# Side-chain swaps in a nanobody against a sigma-54 factor interaction domain

The target is a bacterial sigma-54 factor interaction domain-containing protein.

Target sequence: MLKLVERVARSNAAVLTTGESGTGKELIARAIHHYSMRCSRAWVDLKCAMPPELLLESELFGYEKGALRGAAATKPGLLELSNTGSVFLDEIGELPPRMQVKLLSLDGEPYYRLGGTRKISVDSRVIAATNADLEKALKEGSFRRDLYHSVAQVEIKVPPLRERTADIAPLQMSAR

Starting nanobody, numbered sequentially along the chain: EVQLVESGGGLVQAGGSLRLSCVASGIDVEFRTMAWYRQPPGNERDWVATIGGDEAVYADSVKGRFTVSRDNAKNTLYLQMNSLEPEDTATYYCWDTRNSIWGQGTLVTVSS

Folding the sequences together gives this model.
Amino acid sequence: MLKLVERVARSNAAVLTTGESGTGKELIARAIHHYSMRCSRAWVDLKCAMPPELLLESELFGYEKGALRGAAATKPGLLELSNTGSVFLDEIGELPPRMQVKLLSLDGEPYYRLGGTRKISVDSRVIAATNADLEKALKEGSFRRDLYHSVAQVEIKVPPLRERTADIAPLQMSAR
Amino acid sequence: EVQLVESGGGLVQAGGSLRLSCVASGIDVEFRTMAWYRQPPGNERDWVATIGGDEAVYADSVKGRFTVSRDNAKNTLYLQMNSLEPEDTATYYCWDTRNSIWGQGTLVTVSS
Repeated sequence: MLKLVERVARSNAAVLTTGESGTGKELIARAIHHYSMRCSRAWVDLKCAMPPELLLESELFGYEKGALRGAAATKPGLLELSNTGSVFLDEIGELPPRMQVKLLSLDGEPYYRLGGTRKISVDSRVIAATNADLEKALKEGSFRRDLYHSVAQVEIKVPPLRERTADIAPLQMSAR
Repeated sequence: EVQLVESGGGLVQAGGSLRLSCVASGIDVEFRTMAWYRQPPGNERDWVATIGGDEAVYADSVKGRFTVSRDNAKNTLYLQMNSLEPEDTATYYCWDTRNSIWGQGTLVTVSS
């Protein structure tokens, strides 16, 4: 696993990590950043299941003063903070359909803050994670195929911890 | 399960300094994308600063006066506030962006 992570980290390819909850997908994602050429640059993480959808949108893309009810200050988005660094998108299978369209901009296409008119471009390495069955979501049309290809240039399947320790190894049951 | 507990607020004279603490449990603050927000009396919650990895960004109104830092051994996020002005009076909240979790807040009052 670590040698695979080191090889993948040397590129700028978007990485999708898959596996059950609690399998260390976040740790794998952080290791990719650590071994990358971006290791001293920003690391920004968020969950794509952030309700409400407007909160997710405003966190990722930022907003100009007055663009939202209660927006007393201009707030740069997390994508701006992650420029030249890495962005970790956890639970990417939970993206609302409208957000899937907006995130096609992850390929470096310019975007705007909410309520803004100045084009913003970022160079952020995308690392994503999901425990969802994306093959099923693609078949059903609930996840866009073009977004999948943008975020899954490399896929890493993280095995459950039970499969990594040994075929018959007991659970950790004695240490306190 | 994730809990954020802010402290260090209080009454301070204009021009003074305070350091706010946010002690986390259920998450590690190391490399977590976290933020500070504040809610002035009778107003809406407003963004102050965000930290992601070792990089931080600040609202224009606090830039140069406020600094975010972490102590990973204590699992604590800090907000160092210098050159405080009466308009900095607010309840300050710690925010875990990834889990969408707020702390309970700590009140800062800056008198003129």

Every structure and binding outcome here comes from computation, not measurement.

Trial 1. For predicted binding, is the binder's G53→D + V57→A variant an upgrade or a downgrade on the starting baseline? Result: a large downgrade. In CDR2, G53 makes a backbone hydrogen bond with target W43, and V57 rests against target L81. The variant cannot be placed reliably. Aspartate may crowd the backbone pairing, while alanine offers L81 less hydrophobic surface.

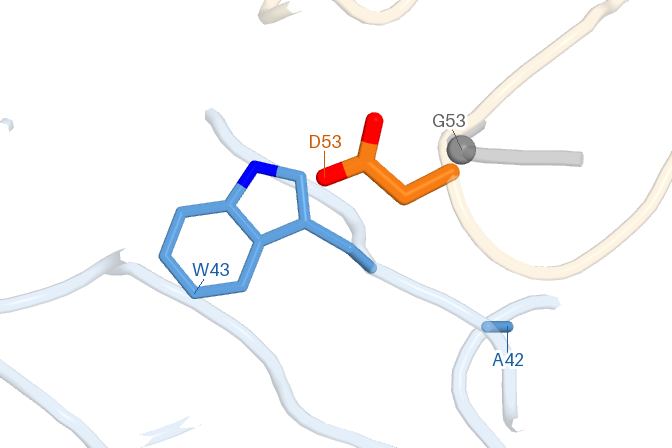
G53→D near target A42 and W43, overlaid on the earlier pose; close-ups show old side chains gray, new ones orange and target residues blue. These views use one predicted model apiece and draw its polar contacts as dashes; some don't hold up in repeat predictions, and the text doesn't count them.

Trial 2. Does E55→W + S100→V compromise predicted binding? Result: no, it about matches the baseline. The CDR2 tryptophan keeps glutamate's contact with target A42, adds V44 and L81, and hydrogen-bonds to W43's backbone. In CDR3, valine settles against target M50. However, binder R32 loses its salt bridges to target E26 and D45, which may offset those gains. The baseline stays.

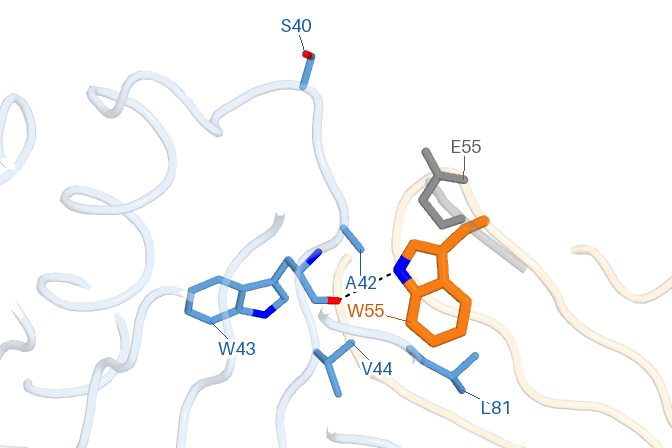
E55→W with target S40, A42, W43, V44 and L81.

Trial 3. Does the F31→Y + N99→H variant lose predicted affinity? Result: yes, a great deal. CDR1's F31 has a backbone hydrogen bond to target W43, and CDR3's N99 bonds to target K47. Both bonds disappear: tyrosine only grazes the target, and histidine finds no lasting partner. Either loss could contribute.

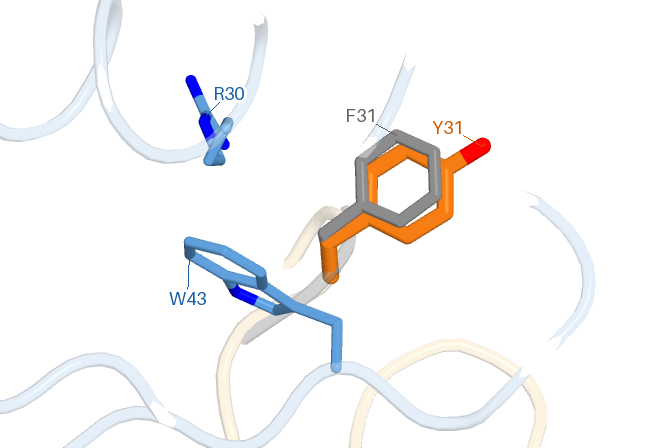
F31→Y with target R30 and W43.

Trial 4. Would W95→D + R98→Y be worth keeping? Result: yes, predicted binding improves. In CDR3, R98 forms salt bridges with target E26, D45 and D90. Tyrosine gives these up but still lies against D45, L46, K47 and D90, hydrogen-bonding to D90. Its neutral ring may suit a patch that mixes acids with a lysine. Position 95 loses a faint contact with target E59, which binder T97 now touches. Both swaps enter the baseline.

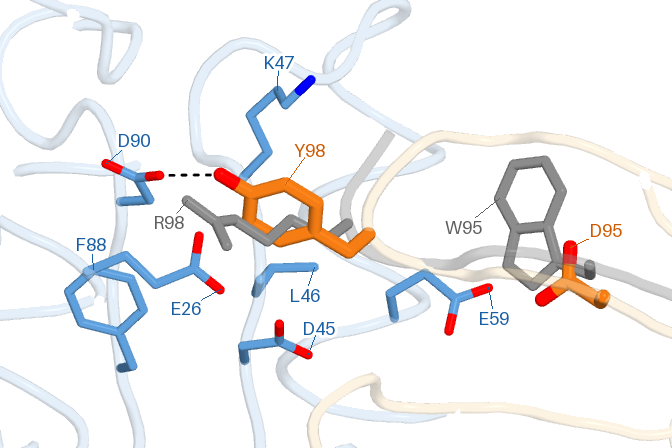
R98→Y and W95→D with target E26, D45, L46, K47, E59, F88 and D90.

Trial 5. Is T33→K + Y98→E predicted to bind more tightly than the baseline? Result: no, far more weakly. CDR1's T33 hydrogen-bonds to both the backbone and side chain of target D45, a close fit that a long lysine probably cannot copy. Glutamate at 98 would bring negative charge toward target D45 and D90. No dependable pose emerges, so these reasons are inferences.

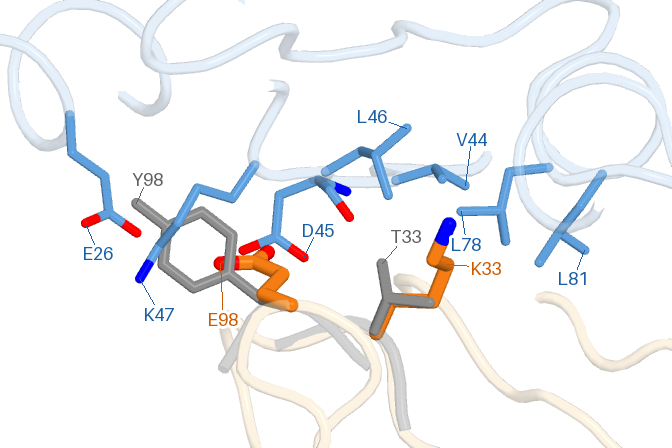
Y98→E and T33→K overlaid on the earlier pose, with target E26, V44, D45, L46, K47, L78 and L81.

Trial 6. Is R32→K + Y98→L a predicted upgrade or downgrade? Result: a steep downgrade. Lysine keeps the salt bridge to target D45 but drops the one to E26. Leucine cannot hydrogen-bond to target D90, and sits instead against L46, P51, L55 and E59. Preserving charge at one position and hydrophobic bulk at the other is apparently not enough.

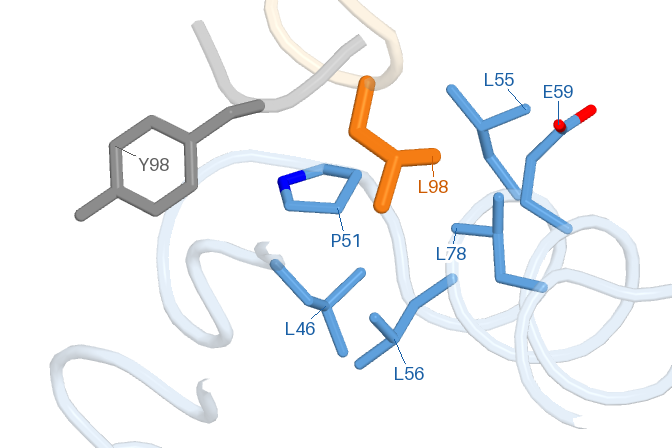
Y98→L with target L46, P51, L55, L56, E59 and L78, the old binder overlaid on the new pose.

Trial 7. Does G53→E + Y98→D compromise modelled binding? Result: yes, severely. The variant has no trustworthy placement. Glutamate adds bulk where glycine pairs with target W43, and aspartate replaces the ring beside target D45 and D90 with a like charge. Crowding and repulsion are both plausible.

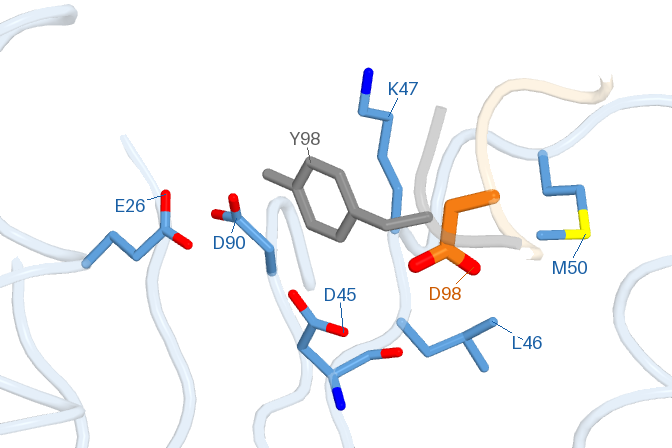
Y98→D overlaid on the earlier pose, with target E26, D45, L46, K47, M50 and D90.

Trial 8. Does R32→V + A56→M cost predicted affinity? Result: yes, the loss is large. Valine cannot reproduce arginine's salt bridges to target E26 and D45, and methionine enlarges a CDR2 residue that only brushes target L81. With no convincing pose, the two effects cannot be separated.

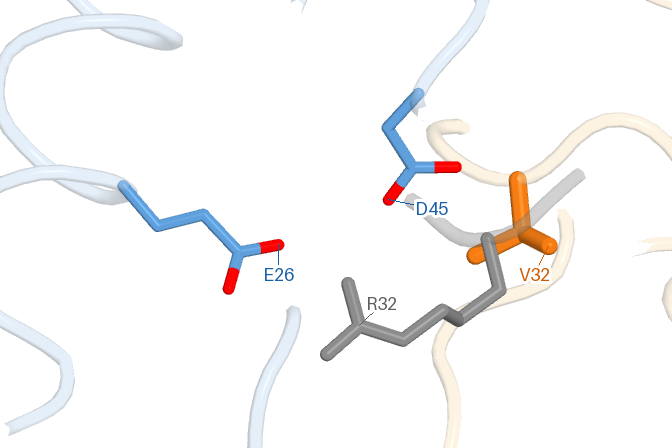
R32→V with target E26 and D45.

Trial 9. Would Y98→K + N99→R be worth adopting? Result: no, predicted binding declines sharply. Lysine removes the ring's packing along target D45 to K47, and arginine replaces an asparagine that lightly touches K47. Stacking positive charges near that target lysine may be unfavorable, though the model finds no reliable arrangement to confirm it.

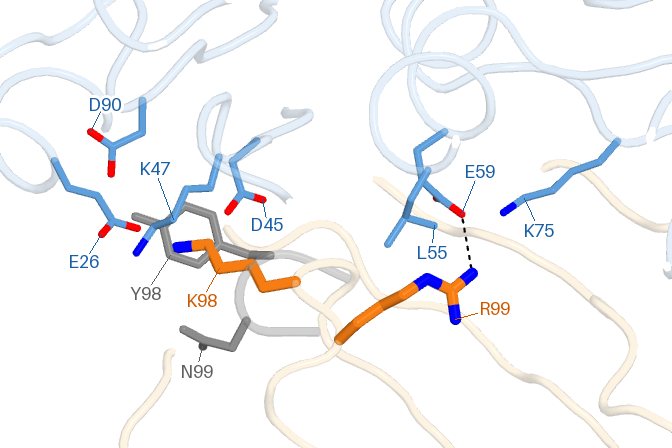
Y98→K and N99→R with target E26, D45, K47, L55, E59, K75 and D90.

Trial 10. Is A56→L + N99→P expected to bind more tightly? Result: no, much more weakly. The original residues make only light contacts, with target L81 and K47 respectively, so these do little to explain why the variant lacks a credible pose. Proline might distort CDR3 beside Y98, or leucine might not fit.

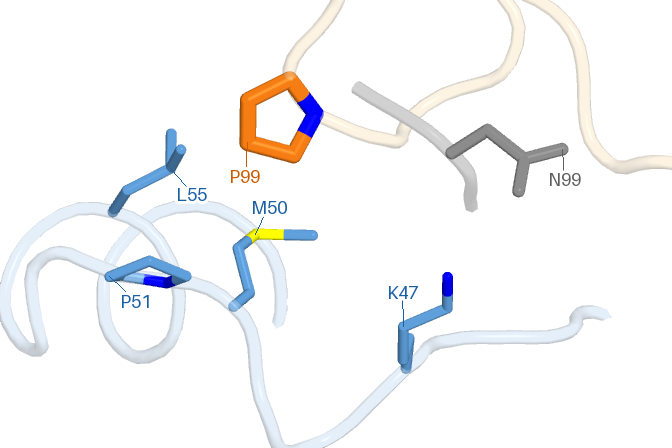
N99→P overlaid on the earlier pose, with target K47, M50, P51 and L55.

Trial 11. Is E55→K + Y98→R an upgrade or a downgrade in the model? Result: a downgrade. Arginine regains its salt bridges to target E26, D45 and D90, while lysine keeps the contact with target A42 and adds L81. The contacts alone do not explain the decline. It fits trial 4 in suggesting that tyrosine suits position 98 better, though K55 could share responsibility.

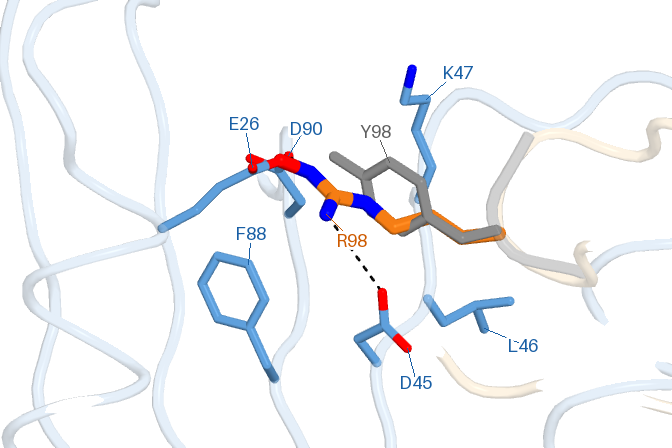
Y98→R with target E26, D45, L46, K47, F88 and D90.

Trial 12. Does D54→S + Y98→G compromise predicted binding? Result: yes, heavily. In CDR2, serine gains a hydrogen bond to the backbone of target S40, where aspartate had no stable contact. But glycine gives up the ring's packing and its bond to target D90, merely skimming L46 and M50. Binder R32 also loses target E26. The emptied site probably outweighs the new bond.

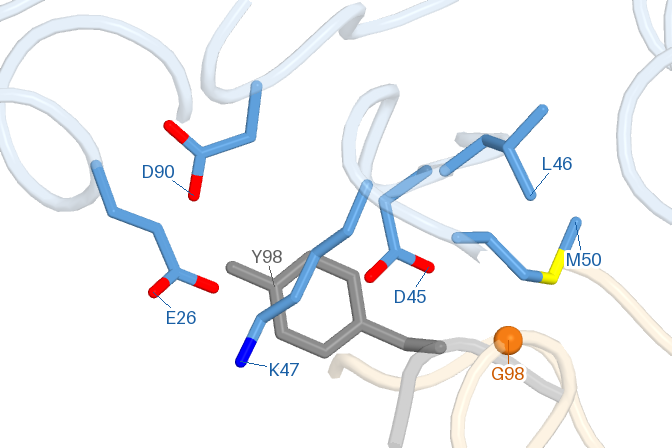
Y98→G with target E26, D45, L46, K47, M50 and D90.

Trial 13. Does the I51→Y + G52→W variant lose computed affinity? Result: yes, it does. In CDR2, tryptophan fills out against target A42, V44 and L81 and bonds to L81's backbone, while position 51 loses its slight touch on L81. Binder F31 and G53 both lose their backbone bonds to target W43, suggesting that the new packing displaces existing contacts.

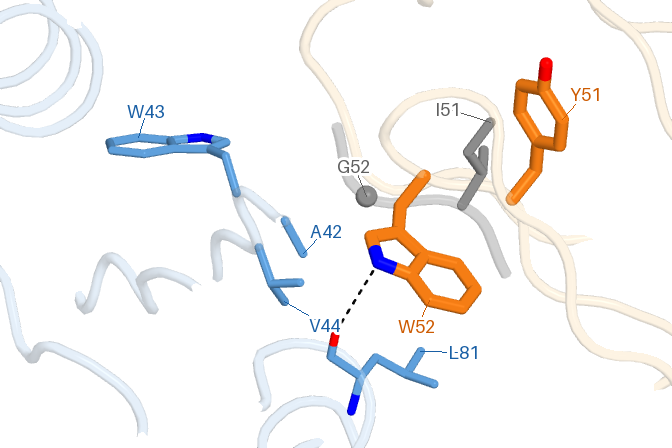
G52→W and I51→Y with target A42, W43, V44 and L81.

Trial 14. Would F31→E + G52→N be worth keeping? Result: no, predicted binding falls a long way. F31 leans on target R30 and bonds to W43's backbone, while G52 sits lightly against target A42 to V44 and L81. Glutamate could in principle pair with R30, but no firm pose appears. Losing the ring, or placing a polar amide by hydrophobic residues, may be the cause.

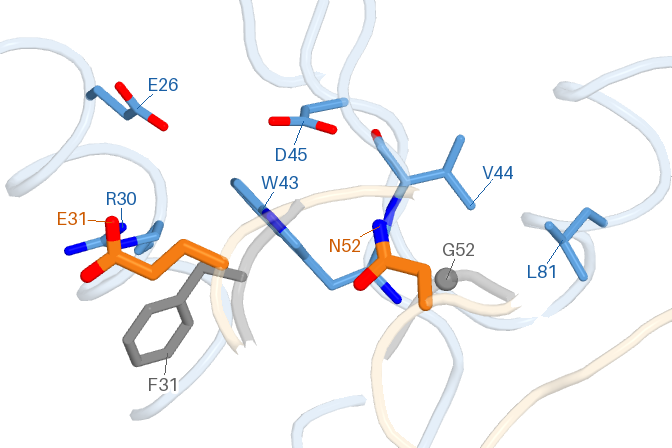
G52→N and F31→E overlaid on the earlier pose, with target E26, R30, W43, V44, D45 and L81.

Trial 15. Is T50→R + Y98→W predicted to bind more tightly? Result: no, far more weakly. CDR2's T50 rests on target L81. Arginine adds a salt bridge to target E59 but approaches the like-charged K75. Tryptophan loses target D90, bonds to D45's backbone and reaches L56, E59 and L78. Binder R32 also ends up near target K47, so repulsion may undercut the added contacts.

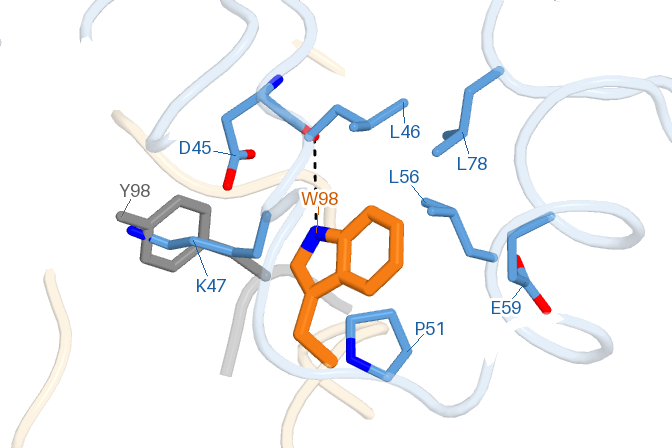
Y98→W with target D45, L46, K47, P51, L56, E59 and L78.

Trial 16. Is G52→Y + S100→R a predicted upgrade or downgrade? Result: neither; a sideways move. Tyrosine presses against target A42, V44 and L81, and arginine against M50 and L55. Binder F31 and G53 lose their bonds to target W43, as in trial 13, and T33 loses its bond to D45's backbone. Here the new contacts seem to compensate. The baseline stays.

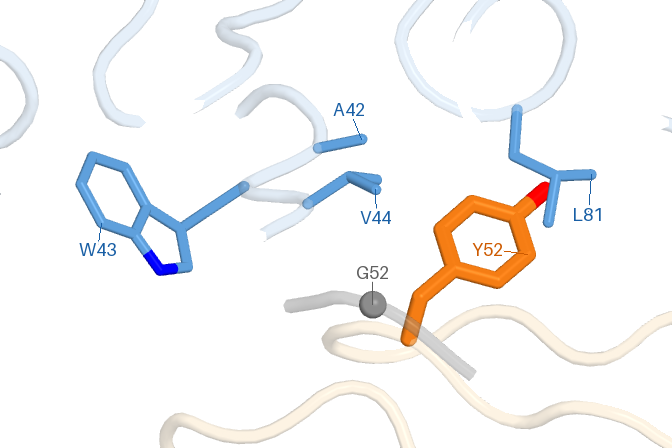
G52→Y with target A42, W43, V44 and L81.

Trial 17. Does T50→N + G53→R compromise modelled binding? Result: yes, by a wide margin. Asparagine still touches target L81, as threonine does. Arginine bonds to the backbone of target C39, but the pairing with W43 is gone. Every replacement of G53 has fared poorly, hinting that glycine matters here, although each came with another swap.

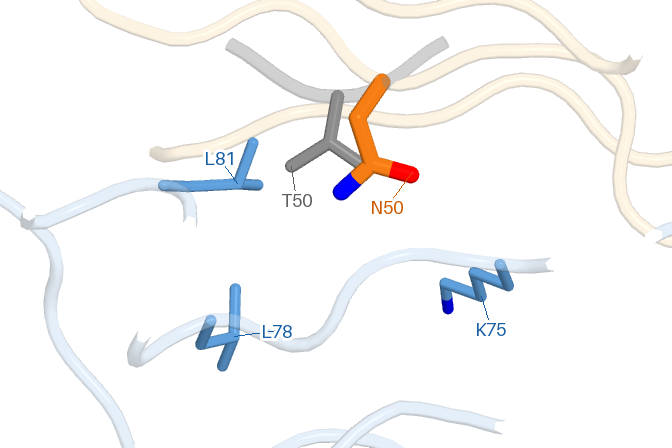
T50→N with target K75, L78 and L81.

Trial 18. Does the D54→K + D95→W variant lose predicted affinity? Result: no, it gains affinity. Neither aspartate holds a lasting target contact. Lysine grazes target S40, the restored tryptophan brushes L55 and E59, and binder framework residue D46 gains a hydrogen bond to target A72's backbone. These light contacts explain little, though shedding negative charge near target E59 may help. Both swaps are kept.

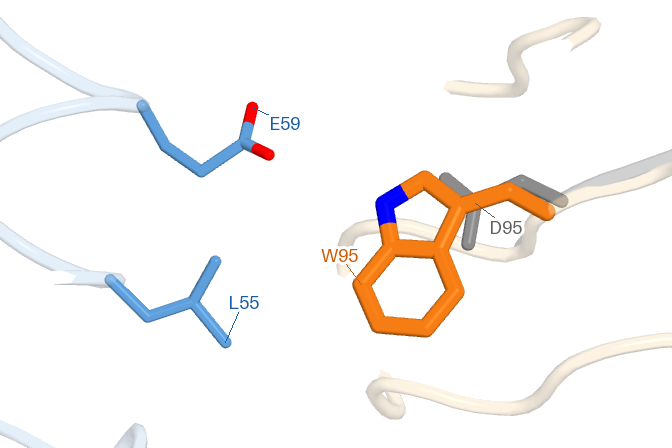
D95→W with target L55 and E59.

The trial 18 design is the best overall, with a confidently modelled interface and predicted binding far better than the start. Because W95 is restored, its net swaps are D54→K + R98→Y.

Final sequence: EVQLVESGGGLVQAGGSLRLSCVASGIDVEFRTMAWYRQPPGNERDWVATIGGKEAVYADSVKGRFTVSRDNAKNTLYLQMNSLEPEDTATYYCWDTYNSIWGQGTLVTVSS

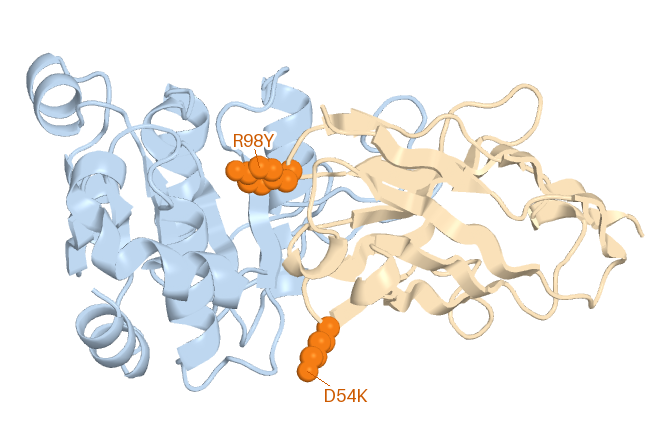
The final complex, with the target pale blue, the binder pale orange and side chains that differ from the start as orange spheres.

The predictions favor a binder that grips the target strand from W43 to K47. Binder F31 and G53 bond to W43, a small polar T33 bonds to D45, and R32 bridges E26 and D45. At binder position 98 they favor tyrosine, which combines flat packing with a hydrogen bond to target D90, beside an asparagine at 99 that bonds to K47. Around this core, binder T50 and V57 cover target L81, while framework residues Y37, E44, D46 and W47 meet the target loop from R69 to P76. The best design also carries lysine at 54 and tryptophan at 95.

The predictions argue against side chains at binder position 53, replacing R32, and acidic, tiny, aliphatic or oversized residues at 98. Arginine there appears workable but less favorable. Extra bulk at 52, 55 or 100 adds contacts without a predicted gain. Since every trial pairs two swaps, these preferences for individual positions remain inferences.